# Interface mutations in a helical minibinder against a DUF3558 protein

A tryptophan on a loop, beside strands rich in acidic side chains, marks the site considered here on a DUF3558 domain-containing protein from Micromonospora. The binder is an 82-residue helical minibinder. Every structure and outcome described here comes from computational prediction, with nothing measured.

Target sequence, possibly one domain of the protein: MKTAMLDLDAKFNPETAAFTEENTDAWKLISLCKDSLPSDRKRTAHRERVWDGDTVWIRQYVVGYLKVPGRKLADELRSVLKDCTQYEVPNDGRTSTIVRPSPPPVPNGPDVITFCERLKGNSTRHQCTLFVTRGNFVMELDVSGENGDLAAATALLKKIAPLATTALEKIA

Starting binder sequence: SRLRRLRRRIRAFLWRLYYRLARAFQGEYRAADEARRAEIQERILGRLEREAIREFSPDAAEAARVFRSARDRFADRIDRVG

Folding the sequences together gives this model.
Amino acid sequence: MKTAMLDLDAKFNPETAAFTEENTDAWKLISLCKDSLPSDRKRTAHRERVWDGDTVWIRQYVVGYLKVPGRKLADELRSVLKDCTQYEVPNDGRTSTIVRPSPPPVPNGPDVITFCERLKGNSTRHQCTLFVTRGNFVMELDVSGENGDLAAATALLKKIAPLATTALEKIA
Amino acid sequence: SRLRRLRRRIRAFLWRLYYRLARAFQGEYRAADEARRAEIQERILGRLEREAIREFSPDAAEAARVFRSARDRFADRIDRVG
Repeated sequence: MKTAMLDLDAKFNPETAAFTEENTDAWKLISLCKDSLPSDRKRTAHRERVWDGDTVWIRQYVVGYLKVPGRKLADELRSVLKDCTQYEVPNDGRTSTIVRPSPPPVPNGPDVITFCERLKGNSTRHQCTLFVTRGNFVMELDVSGENGDLAAATALLKKIAPLATTALEKIA
Repeated sequence: SRLRRLRRRIRAFLWRLYYRLARAFQGEYRAADEARRAEIQERILGRLEREAIREFSPDAAEAARVFRSARDRFADRIDRVG
């Protein structure tokens, strides 16, 4: 698991903070339209890193699942994305809209999903997500760019997605 | 610069405290209804701000600004406790 974690400090200035957490009482993997993925309760181990800066926000979350292939989580996410176009973010009054079309994934394949959300509240922000599976592992990579702009989030995801997918391949 | 290093330290402190609080409230949050979850969320967010202001005095104003700029990210993470 540790070998799948990114080292982005060399790519970003010292404004970016790195934080790594590992625990077996893990947080939910991605939750859209107020839905947890059905198989997400099978989480065993996870590790998270956050790079939180003035112009860059990146969150990497890698999760292992007991006796569940990561592909099953990907299939569940595709099912949610098929039906989900907009939802209210719990407890904070923001509305999330799934941006269509989704950015093309790199690499492309059944184990890779990308999508972006527009979060509207007092201001509008965009977040883009890469979701990658390998074996019994899933990586969720969330990014936001300068001013919350969609173009900035998409460009950031495109820049780091190949690094993240290559890193995840090292687990298995 | 000094200001960039200060902001980085404040962010690192906030994320470390967030994970400690999230672990502490995880069971209660999972069991709670929507109204109770909103109360827990506000309690966690409020404590993050207060502790950052205390930890980074005399730079309390900058700590408050850093927290406010990141508040939505912490709020989003609390919603994923589960």

In the starting design, that tryptophan, target Trp27, meets binder Tyr19, Ala22 and Val81. The binder's first helix also runs past target Phe19, Asp52 and Asp54, its second touches target Asn91, and its third faces target Trp57, Arg59 and Arg94. Each mutant is made from and compared with the current lead, initially this design.

## Phenylalanine in place of Trp15 and aspartate in place of Arg80

With phenylalanine in place of Trp15 and aspartate in place of Arg80, the mutant ranks far lower and is set aside. Binder Trp15, in helix 1, rests against target Val50 and hydrogen-bonds to Asp52, while binder Arg80, in helix 3, forms a salt bridge with target Glu140. Phenylalanine lacks the hydrogen-bond donor, and aspartate reverses the charge. No reliable complex is predicted, and either mutation could be responsible.

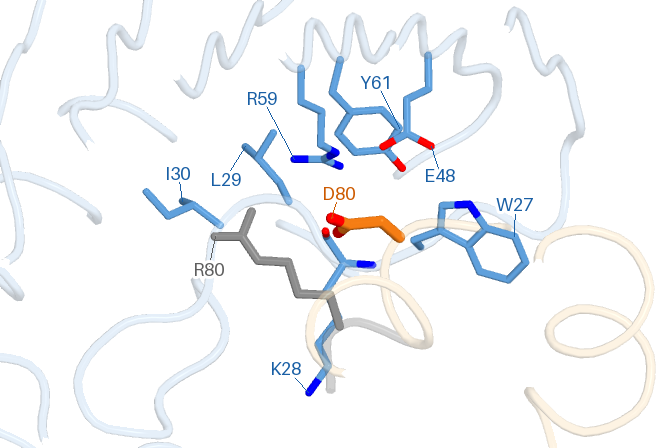
Aspartate (orange) in place of Arg80 (gray), laid onto the earlier pose, with target residues including Lys28, Glu48 and Arg59 in blue. Dashes in these pictures mark polar contacts in a single prediction; the discussion ignores those that don't recur across predictions.

## Lysine in place of Gln26, phenylalanine in place of Arg73 and arginine in place of Asp79

Lysine in place of Gln26, phenylalanine in place of Arg73 and arginine in place of Asp79 together rank higher, and this mutant becomes the current lead. In helix 1, Lys26 trades a hydrogen bond to the backbone of target Asp25 for a salt bridge with its side chain. In helix 3, Phe73 gives up a salt bridge with target Asp52 but lies against Trp57, Arg125 and Ser144. Where Asp79 touches only target Pro90, Arg79 also reaches Val89 and pairs with Asp92. The gain cannot be assigned to any single mutation.

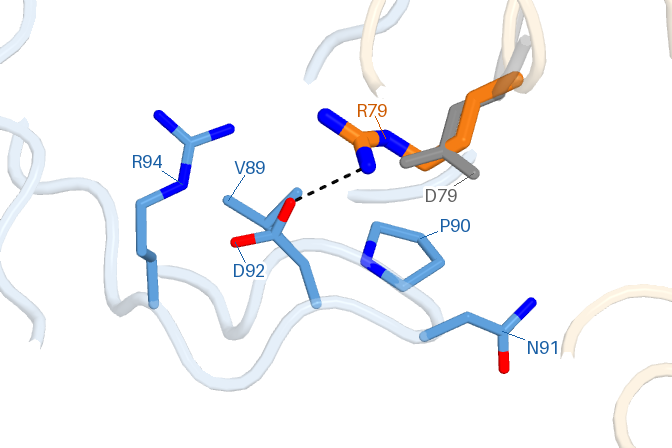
Arginine in place of Asp79, beside target Val89, Pro90, Asp92 and Arg94.

## Asparagine in place of Arg11

Asparagine in place of Arg11 is expected to hurt greatly and is not kept. From helix 1, Arg11 lies against target Asp52 and Gly53 and forms salt bridges with Asp52 and Asp54. The mutant cannot be placed with confidence, probably because a short, neutral amide neither spans these carboxylates nor offsets their charge.

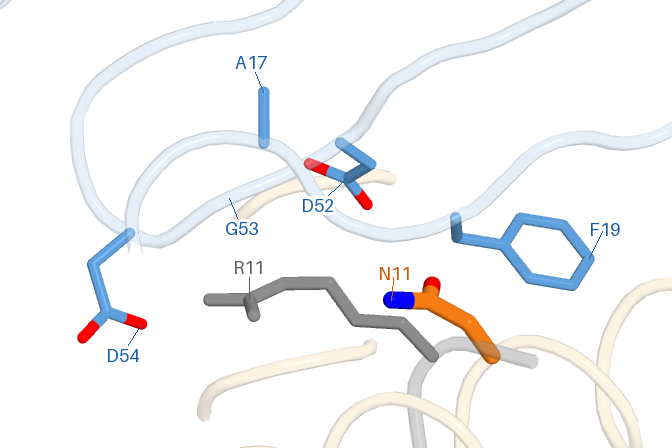
Asparagine in place of Arg11, with target Asp52, Gly53 and Asp54.

## Histidine in place of Arg11 and tyrosine in place of Arg16

The mutant with histidine in place of Arg11 and tyrosine in place of Arg16 ranks far worse, so the current lead stands. Its position on the target is uncertain. Histidine, short and mostly neutral, is unlikely to preserve the salt bridges of Arg11, which fits the asparagine result. Binder Arg16 only grazes target Phe19, although its replacement may also contribute.

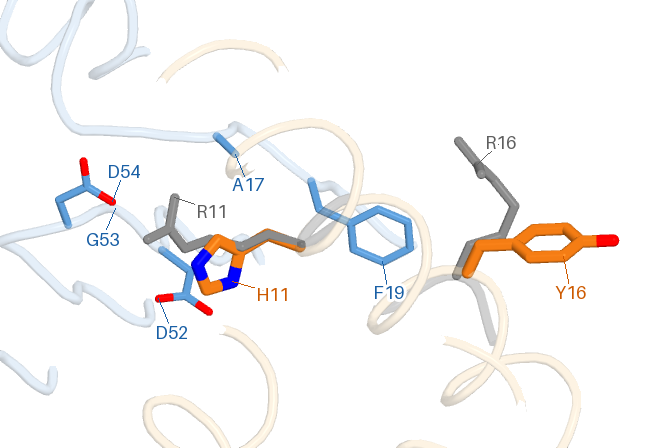
Histidine in place of Arg11 and tyrosine in place of Arg16, laid onto the earlier pose near target Phe19, Asp52 and Asp54.

## Methionine in place of Trp15

Methionine in place of Trp15 ranks far lower and is dropped. The tryptophan sits against target Phe19 and Val50 while donating a hydrogen bond to Asp52. Methionine retains only the Val50 contact. Hydrophobic character alone therefore seems insufficient at a spot that suits a broad ring with a polar edge.

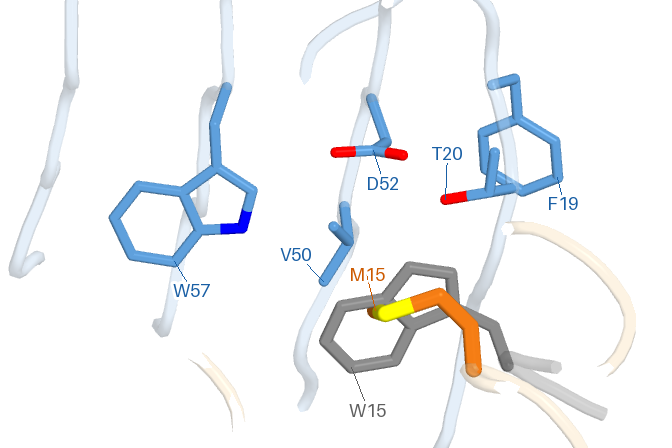
Methionine in place of Trp15, among target Phe19, Val50, Asp52 and Trp57.

## Histidine in place of Phe73

Histidine in place of Phe73 is expected to help and joins the current lead. It stays against target Trp57 but loses the phenylalanine's contacts with Arg125 and Ser144. Binder Trp15 now reaches target Trp57 too. A smaller, polar ring may be more comfortable among the nearby charges, though the contacts do not clearly explain the gain.

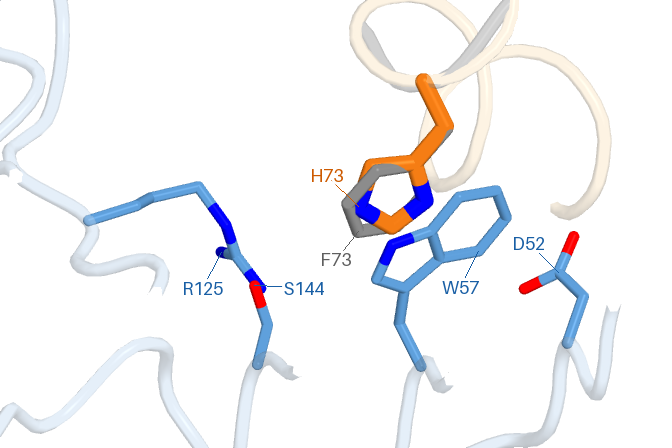
Histidine in place of Phe73, with target Asp52, Trp57, Arg125 and Ser144.

## Proline in place of Arg7

With proline in place of Arg7, the design ranks far worse and is discarded. Arg7 forms a salt bridge with target Asp54, whereas the mutant has no dependable docked arrangement. Proline both removes the charge and lacks the backbone amide hydrogen used in helices, so the lost pairing, a distorted helix 1 or both may be at work.

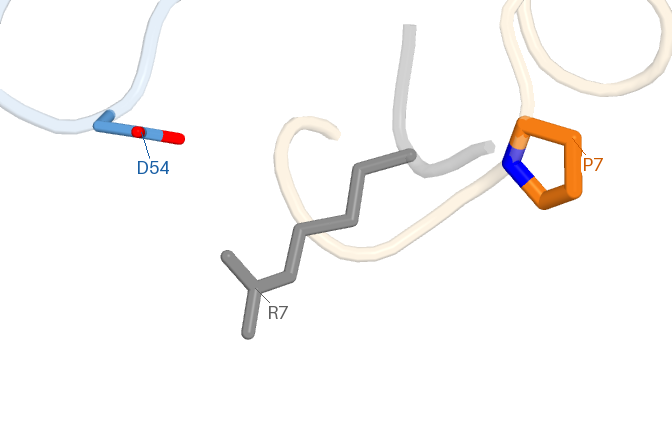
Proline in place of Arg7, with target Asp54.

## Aspartate in place of Ala22, leucine in place of Asp76 and phenylalanine in place of Arg77

Combining aspartate in place of Ala22, leucine in place of Asp76 and phenylalanine in place of Arg77 gives a mutant that ranks lower and is not retained. In helix 1, Asp22 makes only marginal contact with target Trp27, as alanine does. In helix 3, Leu76 forfeits a salt bridge with target Arg94 for little packing, and Phe77 exchanges one with target Glu48 for contact with Glu48, Trp57 and Arg59. The binder also shifts on the target, further obscuring each mutation's share.

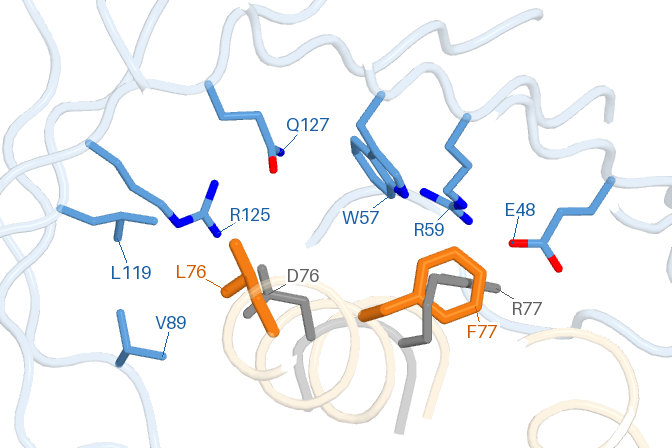
Phenylalanine in place of Arg77 and leucine in place of Asp76, near target Glu48, Trp57, Arg59 and Val89.

## Phenylalanine in place of Ala22, tyrosine in place of Arg23 and tryptophan in place of Arg80

Phenylalanine in place of Ala22, tyrosine in place of Arg23 and tryptophan in place of Arg80 are jointly expected to hurt severely, and none is kept. In the current lead, Arg23 pairs with target Glu21 and Asp25, and binder Arg80 with target Glu140 and Asp142. The mutant yields no trustworthy complex. Lost charge pairing is a plausible cause, as is aromatic bulk, including at position 22 beside target Trp27.

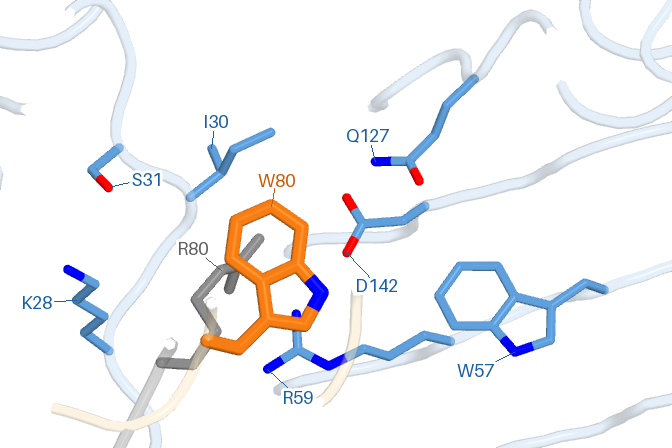
Tryptophan in place of Arg80, with target Lys28, Ile30, Arg59 and Asp142.

## Glutamate in place of Ala12

Glutamate in place of Ala12 ranks about the same, and the current lead keeps alanine. This helix 1 position loses its packing against target Phe19 and only brushes Ala17, while binder Ala22 settles against target Trp27. The small contact made by Ala12 appears dispensable.

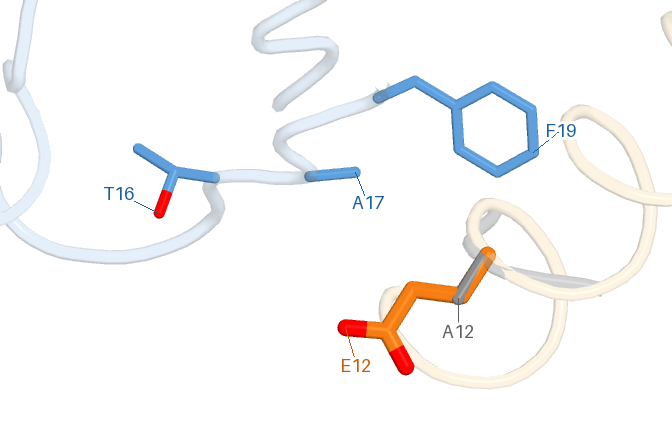
Glutamate in place of Ala12, near target Thr16, Ala17 and Phe19.

## Isoleucine in place of Arg37

Isoleucine in place of Arg37, in helix 2, ranks far lower and is rejected. Both side chains scarcely reach target Asn91, so local contacts do not explain the result. Farther away, binder Arg23 and Lys26 lose their salt bridges with target Glu21 and Asp25, respectively, which suggests an indirect effect on how the helices sit.

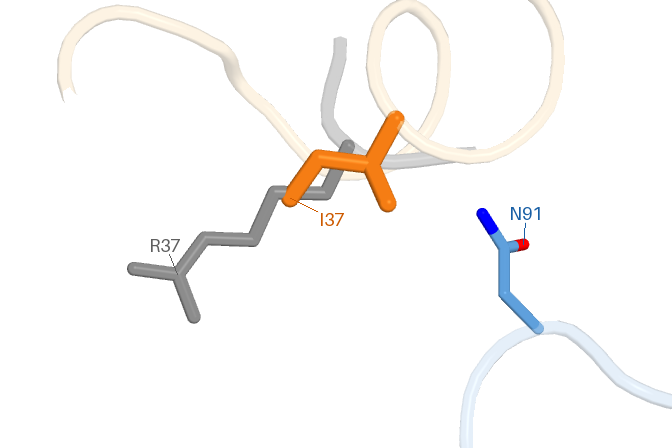
Isoleucine in place of Arg37, beside target Asn91.

## Glutamate in place of both Ala75 and Arg79

Placing glutamate at both Ala75 and Arg79 is expected to hurt greatly, leaving the current lead unchanged. Ala75 hardly meets the target, but Arg79 lies along target Val89 and Pro90 and pairs with Asp92. Both glutamates form salt bridges with target Arg94, yet both sit near the negative Asp92, and the Val89 and Pro90 contacts disappear. Repulsion and lost packing probably outweigh the new pairings.

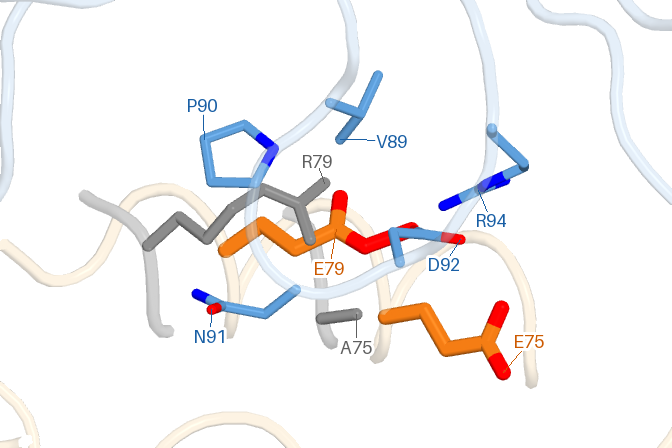
Glutamate in place of Arg79 and Ala75, facing target Val89, Pro90, Asp92 and Arg94.

## Glutamine in place of Arg8

Glutamine in place of Arg8 leaves the ranking essentially level and is not adopted. From helix 1, the arginine touches target Pro14 and hydrogen-bonds to its backbone. Glutamine instead bonds to the backbone of target Thr16 and touches Ala17, apparently an even exchange that needs no positive charge.

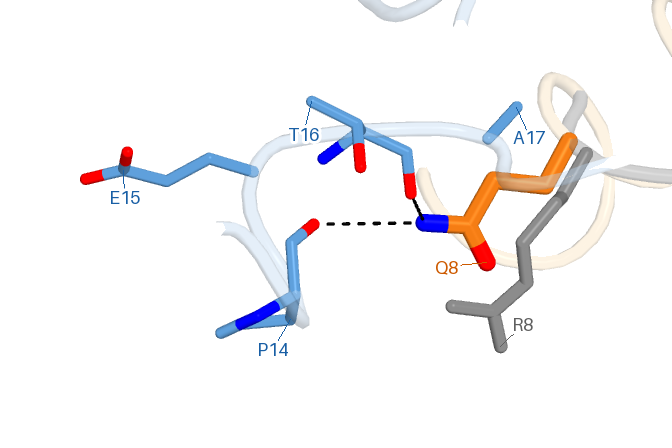
Glutamine in place of Arg8, alongside target Pro14, Glu15, Thr16 and Ala17.

## Glutamine in place of Lys26

Glutamine in place of Lys26, which restores the starting residue, ranks better and is carried forward. The salt bridge with target Asp25 gives way to a glancing contact, but binder Tyr19 and Arg77 both gain packing against target Trp27. Closer seating around that tryptophan may be worth more than the charge pair.

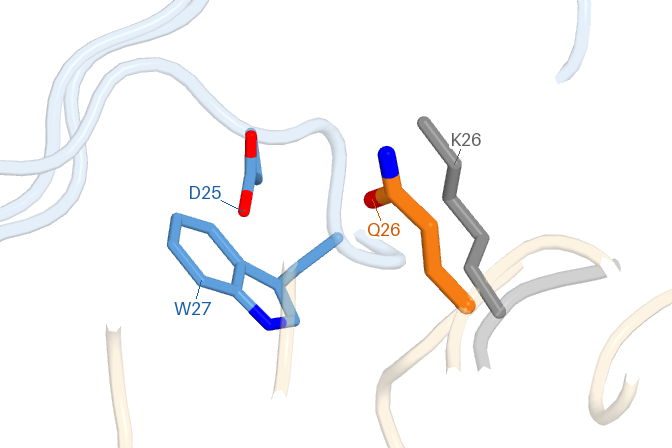
Glutamine in place of Lys26, next to target Asp25 and Trp27.

## Serine in place of Ala70 and glycine in place of Arg77

The mutant with serine in place of Ala70 and glycine in place of Arg77, both in helix 3, ranks higher and becomes the current lead. Ser70 turns a faint contact with target Asp52 into a hydrogen bond. Gly77 makes no lasting contact, giving up a salt bridge with target Glu48 and packing against Trp27 and Arg59, but it also removes a positive charge from beside Arg59. The new bond, the relief of repulsion or both could account for the gain.

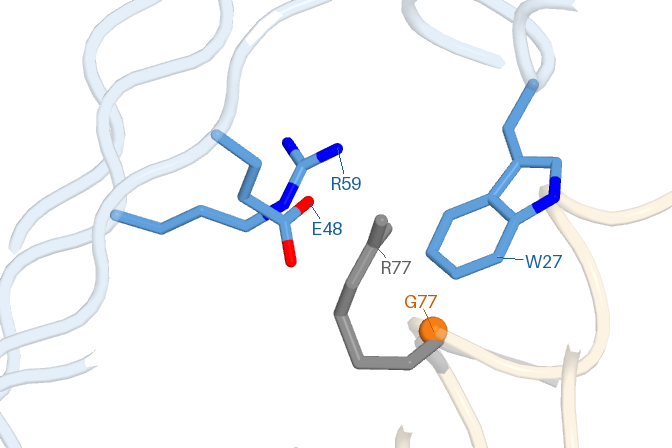
Glycine in place of Arg77, with target Trp27, Glu48 and Arg59.

## Proline in place of Gln26 and arginine in place of His73

Proline in place of Gln26 with arginine in place of His73 ranks on a par with the current lead, which is retained. Gln26 by now hydrogen-bonds to target Asn23, Asp25 and Trp27, whereas proline merely skims Trp27. Binder Arg73 keeps the contact with target Trp57 and adds a backbone hydrogen bond to Arg59, though it approaches the positive Arg125. The effects may cancel, or each may be small.

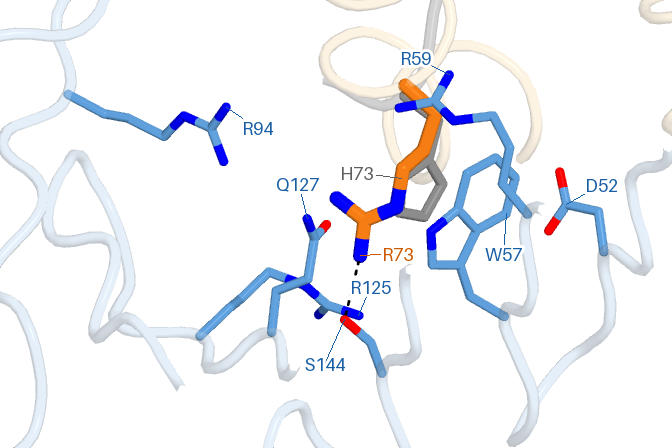
Arginine in place of His73, among target Asp52, Trp57, Arg59 and Arg125.

## Arginine in place of Gln41

Arginine in place of Gln41 is expected to make little difference and is not taken up. A hydrogen bond from this helix 2 position moves from the backbone of target Asn91 to that of Pro90. The loop seems to accept either donor.

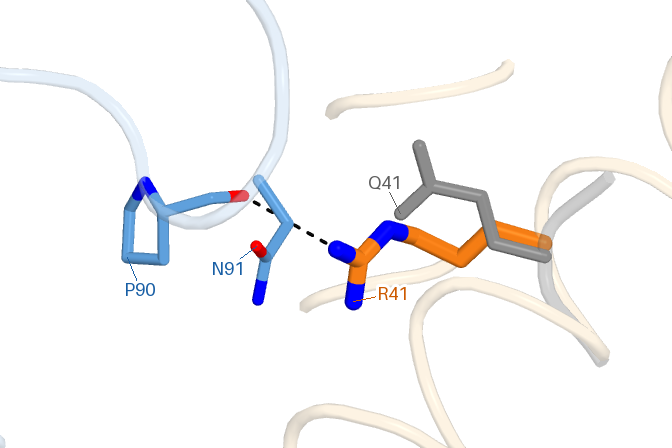
Arginine in place of Gln41, beside target Pro90 and Asn91.

## Arginine in place of His73

On its own, arginine in place of His73 ranks about the same, so histidine stays. Both residues lie against target Trp57. Arginine adds a salt bridge with target Asp52 and a backbone hydrogen bond to Arg59, gains that its proximity to target Arg125 may offset.

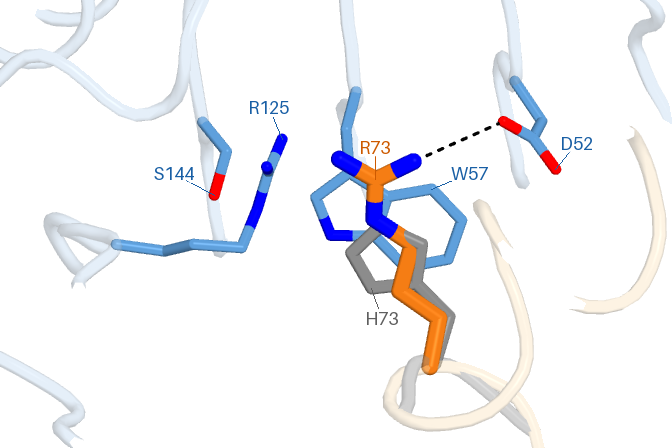
Arginine in place of His73, with target Asp52, Trp57, Arg125 and Ser144.

## The final design and what the predictions favor

The best design overall carries serine in place of Ala70, histidine in place of Arg73, glycine in place of Arg77 and arginine in place of Asp79. It ranks far higher than the starting design, and its interface is predicted with confidence.

Final binder sequence: SRLRRLRRRIRAFLWRLYYRLARAFQGEYRAADEARRAEIQERILGRLEREAIREFSPDAAEAARVFRSSRDHFADGIRRVG

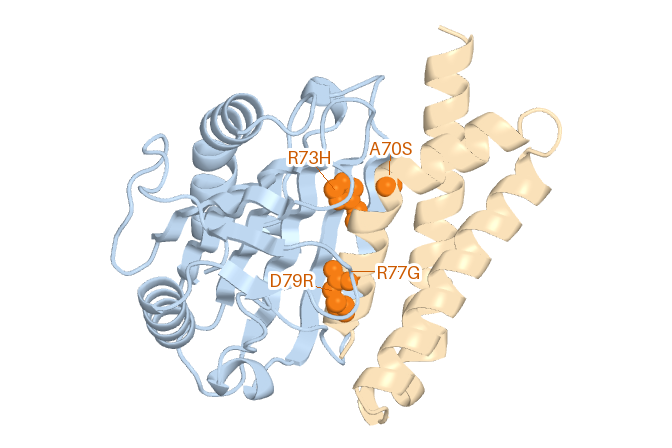
The final complex, with the target in pale blue, the binder in pale orange and side chains that differ from the start as orange spheres.

In helix 1, the predictions most clearly favor a long, positive side chain at binder position 11, facing target Asp52 and Asp54, and tryptophan at position 15, which covers target Phe19 and Val50 while bonding to Asp52. Glutamine is preferred to lysine at position 26. Keeping binder Arg7 and Arg37 is also favored, although each is compared with just one replacement and the role of Arg37 is unexplained.

In helix 3, the favored pattern has histidine or arginine at position 73 against target Trp57, with serine at 70 and glycine at 77 as a pair. Binder Arg79 and Arg80, like Arg23 in helix 1, meet target carboxylates, though their support comes only from combined mutations. Binder positions 8, 12 and 41 tolerate the polar alternatives tried.

The predictions disfavor short, neutral residues at position 11, methionine at 15, proline at 7 and isoleucine at 37. They also weigh against combinations that put acidic side chains beside target Asp92 or replace binder Arg80 with an acidic or bulky aromatic residue.